The target is the UPF0102 protein SAMN05443377_101215 from Propionibacteriaceae, or possibly one domain of it. Its site consists mainly of a helix face and a neighbouring strand, and the binder is a nanobody.

Target sequence: MATVSTVVTGRMGEDAAVGYLRGLGWQILARNWRCPAGELDVIAREPGGGHDDTVVFVEVKLRTGVGFGDPLEAITAAKMRHLRRCAASWLAANGPVSAIRIDAIGITKLPGRMPLMRHVRGLT

Starting nanobody: QLQLVESGGGLVQAGGSMRLSCAASGSISGYNMGWHRQAPGKQRELVAAIIGEILYLDDSVKGRFTISRDNTKNTVYLQMNSLKVEDTAVYYCARFDSPYGRLAYWGQGTQVTVSS

Here is the predicted structure of the unmutated complex.
Amino acid sequence: MATVSTVVTGRMGEDAAVGYLRGLGWQILARNWRCPAGELDVIAREPGGGHDDTVVFVEVKLRTGVGFGDPLEAITAAKMRHLRRCAASWLAANGPVSAIRIDAIGITKLPGRMPLMRHVRGLT
Amino acid sequence: QLQLVESGGGLVQAGGSMRLSCAASGSISGYNMGWHRQAPGKQRELVAAIIGEILYLDDSVKGRFTISRDNTKNTVYLQMNSLKVEDTAVYYCARFDSPYGRLAYWGQGTQVTVSS
Repeated sequence: MATVSTVVTGRMGEDAAVGYLRGLGWQILARNWRCPAGELDVIAREPGGGHDDTVVFVEVKLRTGVGFGDPLEAITAAKMRHLRRCAASWLAANGPVSAIRIDAIGITKLPGRMPLMRHVRGLT
Repeated sequence: QLQLVESGGGLVQAGGSMRLSCAASGSISGYNMGWHRQAPGKQRELVAAIIGEILYLDDSVKGRFTISRDNTKNTVYLQMNSLKVEDTAVYYCARFDSPYGRLAYWGQGTQVTVSS
């Protein structure tokens, strides 16, 4: 069907997020990094323009249909605790860094529309 | 070497519309493409991109700008509606996301000036 829009799978969404981050000049350190507390979708280094690079733990979320909020609204306090635990595990295995941040990249697919990506920097 | 040539910029009143074009000297099929802008005294920032089949739009232009491509013409477009003075910048086309090394090829830029 000519109107069949791109079907976005979780893998395709994550691949697009990585492509976007590389387009920003970020370095991808790991994908789908697993620890006892769960999994980190993407781990990247954002260059600081000097010597204060930031290691960014990026949660990638795919949304379909209407009524879903932005990626920030979908990430609960419980999810944030899990992400922080996994990030701590990664840091323990990979050494201390100057700064860390947790970001979200949301991909929204509405019927008949191209999928749209948003990047929310700095979840609290 | 791939060359990217931006066109379509100029002076426009706030609330107006403008379409930018980026003509590539070679194939853009299969590559991620984007538009960046640089306002005076500011760093270049990504405004819009097509990443595979997925669109990125910066929050500052969401709902106002649309990015599209025509692979048969090796051209990328940026449709800019409801323009604001803060959209004033030099707009650059880029091809990025190369699995074999180079992260981006840049055009020379086209000036967009939005007057109040």

At the start, the binder's CDR2 lies along target residues M114 to M117 and reaches the helix at A16 to Y20, while CDR3 meets the helix at R22 and G23. None of these nanobodies has been made or assayed; structures and binding effects alike are computed. Each mutant is built on the best design so far, the incumbent, and replaces it only if predicted to bind better.

Problem: Binder Y56 in CDR2 rests against target Y20 and M117. What does Y56L do?

Solution: The predicted loss is large, and the mutant has no reliable placement on the target. Leucine is hydrophobic but probably cannot replace the broad aromatic ring.

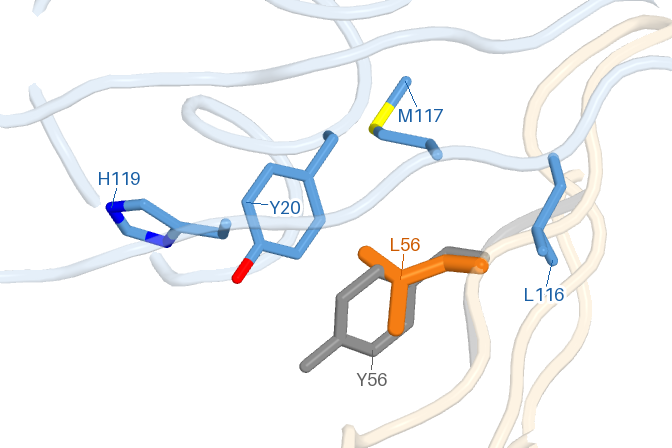
Y56L near target Y20 and M117, with the old side chain gray, the new one orange and target residues blue. Here and below, any dashes link polar atoms that lie close in one sampled model; the text goes by what most predictions agree on, which may be fewer bonds.

Problem: Binder S98 in CDR3 makes no lasting target contact. How does S98W fare?

Solution: Predicted binding is about the same, so serine stays. Tryptophan lies against target D15, V18, G19 and R22, but the added contact brings no evident benefit.

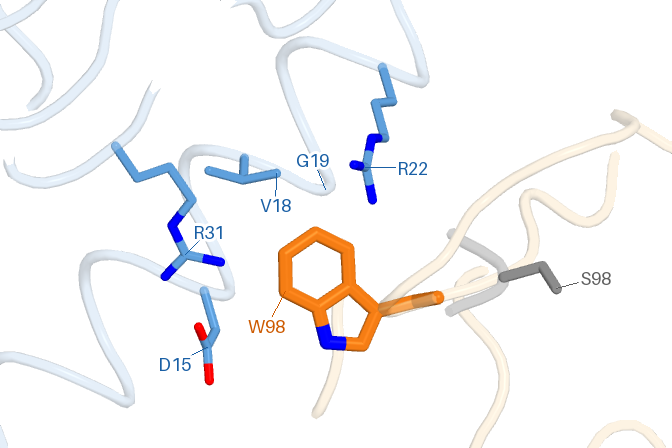
S98W near target D15, V18, G19 and R22, with the old binder laid onto the new pose.

Problem: Binder F96 in CDR3 sits on target G23. What follows from F96Y?

Solution: Predicted binding is far weaker, with no dependable bound arrangement. Glycine lets a ring approach the helix closely, and there may be no room for an added hydroxyl.

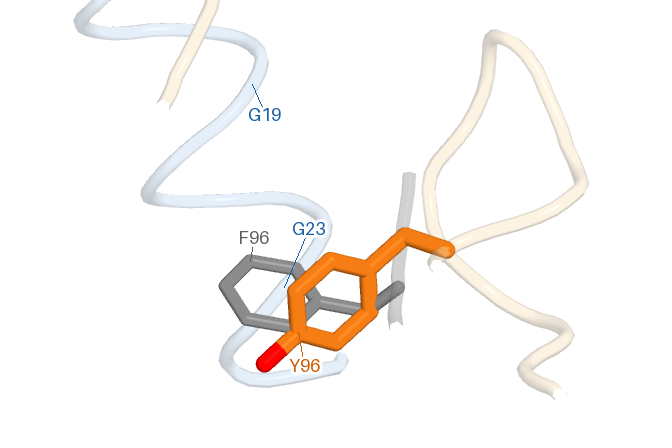
F96Y beside target G19 and G23.

Problem: What if Y56E puts an acid in place of the binder ring touching target Y20 and M117?

Solution: The predicted effect is strongly negative, and the complex cannot be modelled with confidence. Losing the ring probably hurts, as may a charge on this largely nonpolar patch.

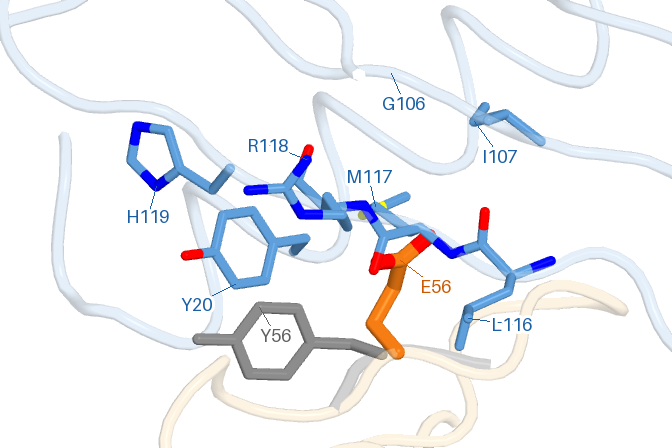
Y56E laid onto the earlier design's pose, near target Y20, I107 and M117.

Problem: Binder R102 in CDR3 has no regular partner on the target. What is the effect of R102P?

Solution: It is predicted to strengthen binding, and the mutant becomes the incumbent. Proline has no regular partner either, but binder P99 gains a backbone hydrogen bond to target R22. Proline may help by restricting the loop's shape.

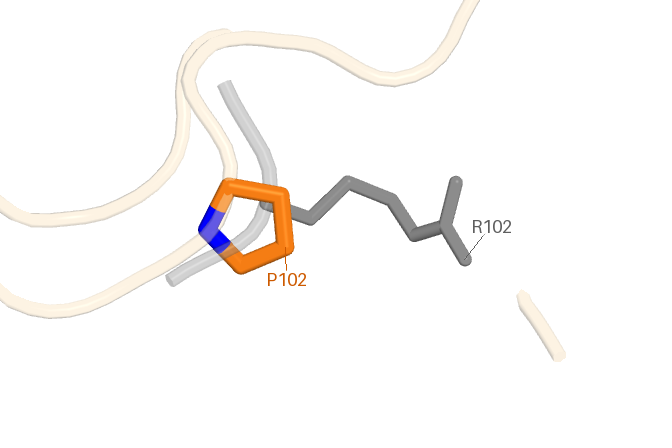
R102P, with no target residue close enough to be drawn.

Problem: In CDR2, binder I54 touches target A16, I107, P115 and M117, while binder L57 now only grazes target L116 and M117. How does I54V/L57Y compare?

Solution: Predicted binding is stronger, and both changes join the incumbent. Valine keeps the old contacts except I107, and tyrosine settles against L116. Either could improve the fit, and their contributions cannot be separated.

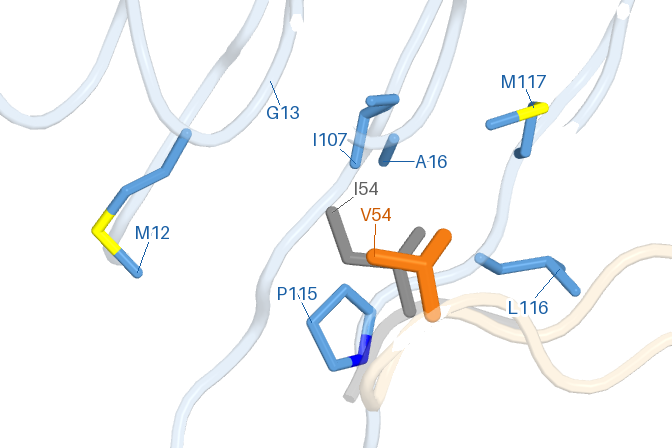
I54V among target A16, I107, P115 and M117.

Problem: Binder L55 in CDR2 leans on target M114, and its backbone hydrogen-bonds to those of target P115 and M117. What does L55D do?

Solution: This mutant is expected to be a much weaker binder, and its position on the target is uncertain. Aspartate probably suits neither the nonpolar methionine nor the strand-like pairing.

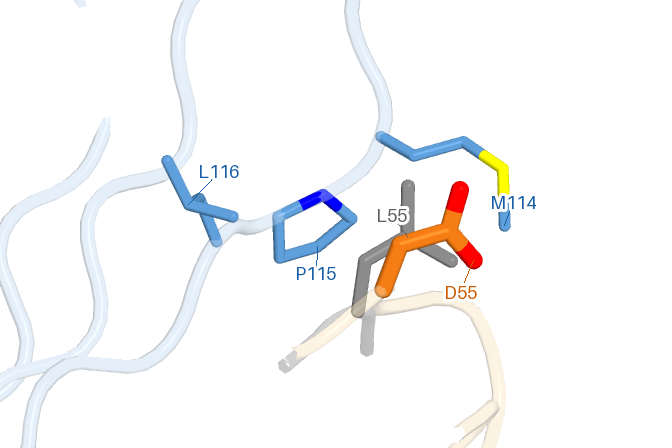
L55D laid onto the earlier design's pose, beside target M114, P115 and L116.

Problem: How does L55V fare at the same binder position, against target M114?

Solution: There is a predicted loss. Valine keeps the backbone bonds and touches target M114 and L116, but binder framework residue H36 loses its hydrogen bond to the backbone of target G23. The shorter side chain may shift how the nanobody sits.

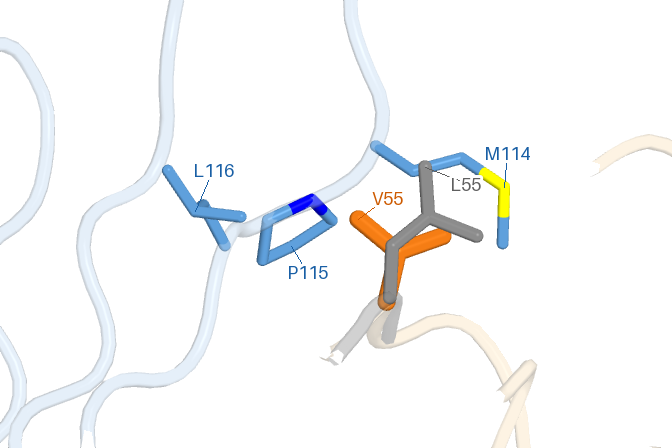
L55V beside target M114, P115 and L116.

Problem: What happens when F96Q replaces the binder ring over target G23 with an amide?

Solution: Predicted binding is weaker. Glutamine hydrogen-bonds to the backbone of target G19, binder Y100 gains contacts with target D15 and R22, and binder L103 meets G23, while binder H36 loses its bond. These additions apparently fail to make up for the ring.

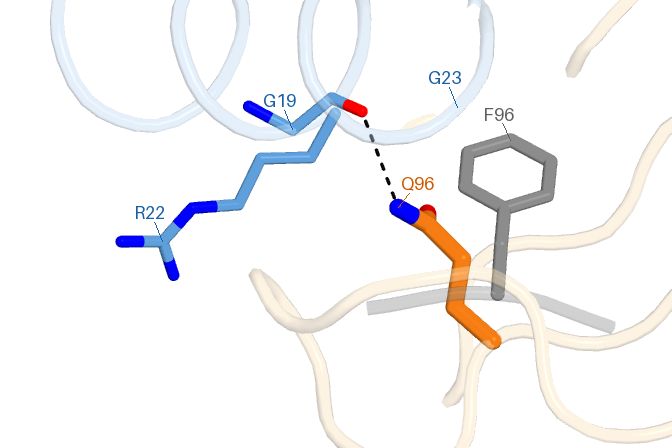
F96Q near target G19, R22 and G23.

Problem: Binder V54 nestles among target A16, P115 and M117. What comes of V54M?

Solution: The change is predicted to weaken binding greatly, leaving no trustworthy pose. A long, flexible side chain may support the adjacent backbone pairing less well than valine, whose branch at the beta carbon favors strands.

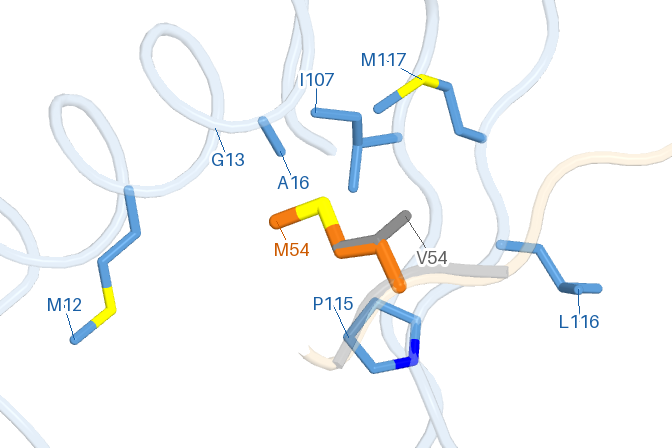
V54M among target A16, I107, P115 and M117.

Problem: What about V54F, which changes the same binder valine beside target A16, P115 and M117?

Solution: The predicted effect is negative. The ring keeps those partners and adds target V8, M12, G13 and I107, but the bond from binder H36 to target G23 disappears. Accommodating the ring may displace the binder.

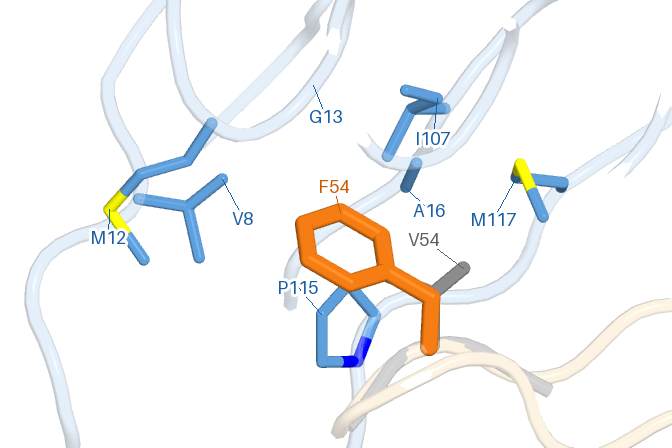
V54F with target V8, M12, G13, A16, I107, P115 and M117.

Problem: Binder N32 in CDR1 just brushes target G19. What does N32S do?

Solution: It gives a predicted gain and is carried forward. Serine makes no persistent target contact, but binder Y100 now lies against target D15 and A16 and forms a backbone hydrogen bond to target R22. The smaller residue may give CDR3 room to settle.

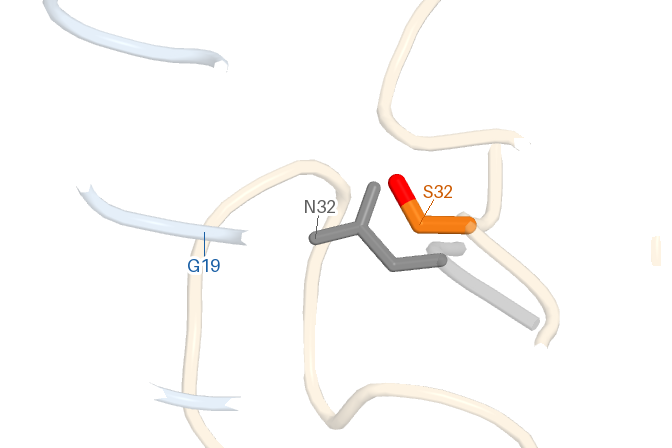
N32S near target G19.

Problem: In CDR2, binder I50 skims target M114 and binder Y57 rests on target L116. How does I50L/Y57F compare?

Solution: The predicted effect is neutral, and the incumbent stays. Both contacts persist, suggesting that the tyrosine hydroxyl matters little.

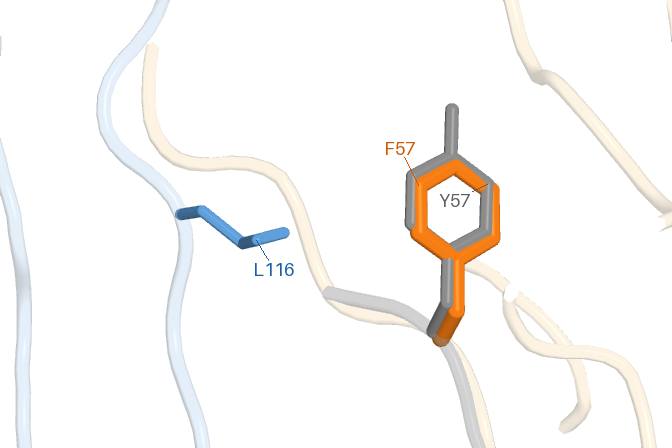
Y57F beside target L116.

Problem: Binder L55 and Y57 cover target M114 and L116, respectively. What is the result of L55M/Y57W?

Solution: The mutant is expected to be a weaker binder. Both contacts and the backbone pairing remain, so they do not explain the loss, and neither change can be singled out.

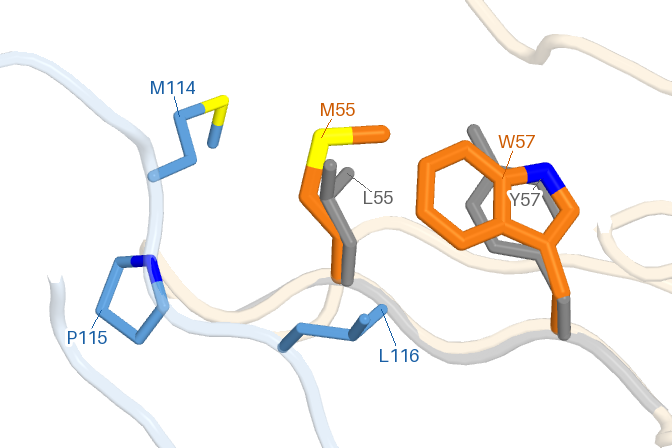
L55M/Y57W along target M114, P115 and L116.

Problem: Binder Y57 meets target L116, and binder F96 meets target G23. What does Y57F/F96Y do?

Solution: A large predicted loss follows, with no credible bound model. F96Y is the likelier cause, since it does similar harm alone, whereas Y57F is tolerated alongside I50L.

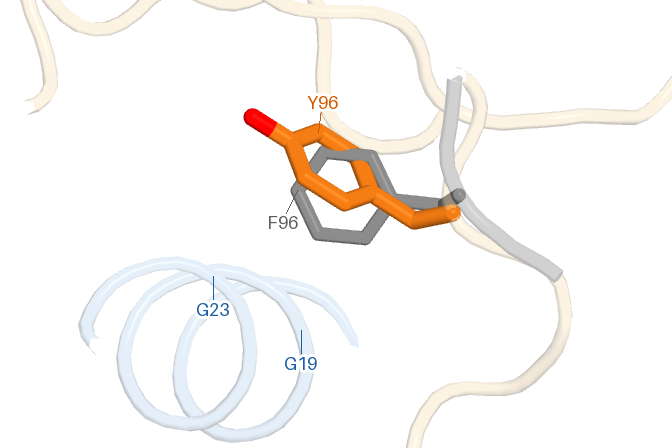
F96Y near target G19 and G23.

Problem: How does V54L fare where the binder's valine contacts target A16, P115 and M117?

Solution: Predicted binding is much weaker, and no pose is convincing. Leucine is the same size as the starting isoleucine, so branching probably matters more than bulk. Why phenylalanine is less harmful is unclear, though its extra contacts may partly compensate.

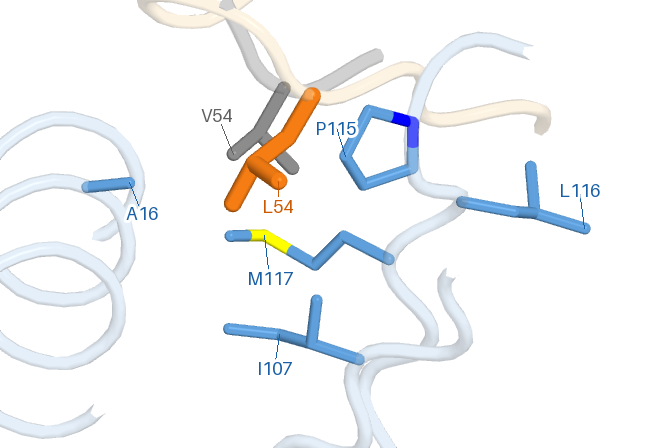
V54L among target A16, I107, P115 and M117.

Problem: Binder L55 touches target M114 and pairs with the target backbone. What follows from L55T?

Solution: The predicted effect is strongly negative, and the binder cannot be placed reliably. Threonine resembles valine in shape yet fares worse, which suggests that polarity is costly here.

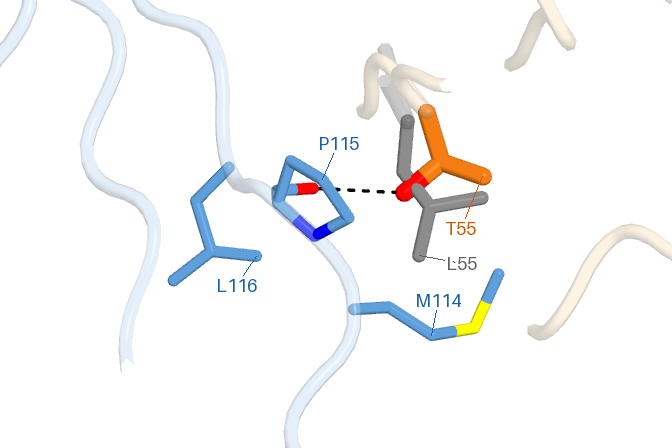
L55T beside target M114, P115 and L116.

Problem: In the incumbent, binder L103 of CDR3 lies against target G23. What does L103P do?

Solution: It is predicted to weaken binding sharply, with no well-defined complex. Proline may both remove the leucine contact and distort the loop's backbone.

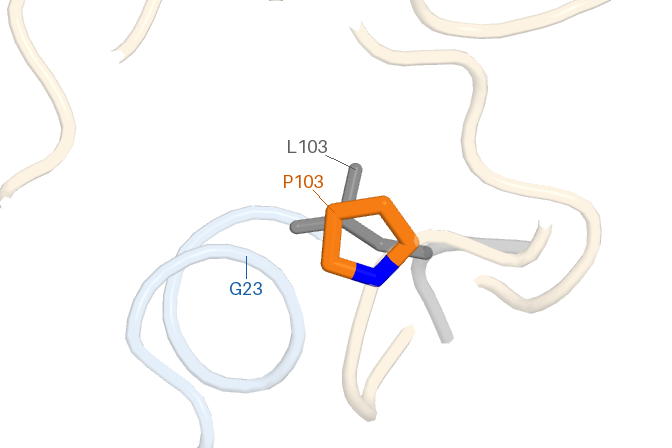
L103P laid onto the earlier design's pose, near target G23.

The best design is N32S/I54V/L57Y/R102P. It has a confidently modelled interface and is expected to be a far stronger binder than the start.

Final nanobody: QLQLVESGGGLVQAGGSMRLSCAASGSISGYSMGWHRQAPGKQRELVAAIIGEVLYYDDSVKGRFTISRDNTKNTVYLQMNSLKVEDTAVYYCARFDSPYGPLAYWGQGTQVTVSS

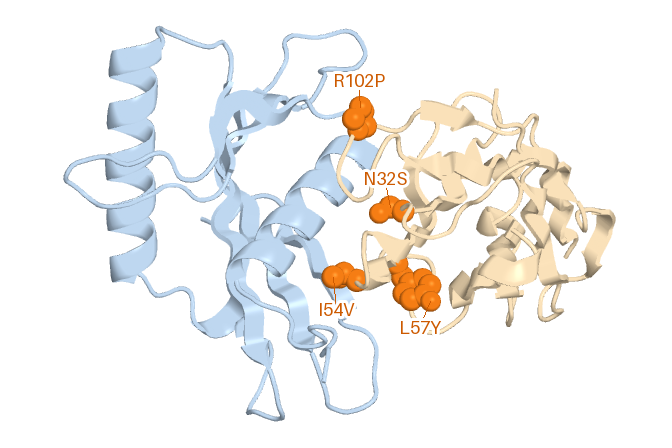
The whole final complex, with the target pale blue, the binder pale orange and side chains that differ from the start as orange spheres.

The predictions favor a binder that pairs its CDR2 backbone with target P115 and M117 and surrounds that pairing with well-fitted, largely nonpolar side chains. On the binder, that means a beta-branched residue such as valine at 54, leucine at 55 against target M114, tyrosine at 56 against target Y20, and tyrosine or phenylalanine at 57 against target L116.

Along the helix, they favor binder F96 and L103 over target G23, with binder H36 bonding to that glycine's backbone and binder Y100 reaching target D15, A16 and R22. Binder L46 and I51 also cover the helix, though no mutant tests them. Serine at binder position 32 and proline at 102 appear to help indirectly.

The binder changes to avoid are leucine, methionine or phenylalanine at 54, shorter or polar residues at 55, loss of the ring at 56, tyrosine or glutamine at 96, and proline at 103. Extra contacts alone do not ensure stronger predicted binding.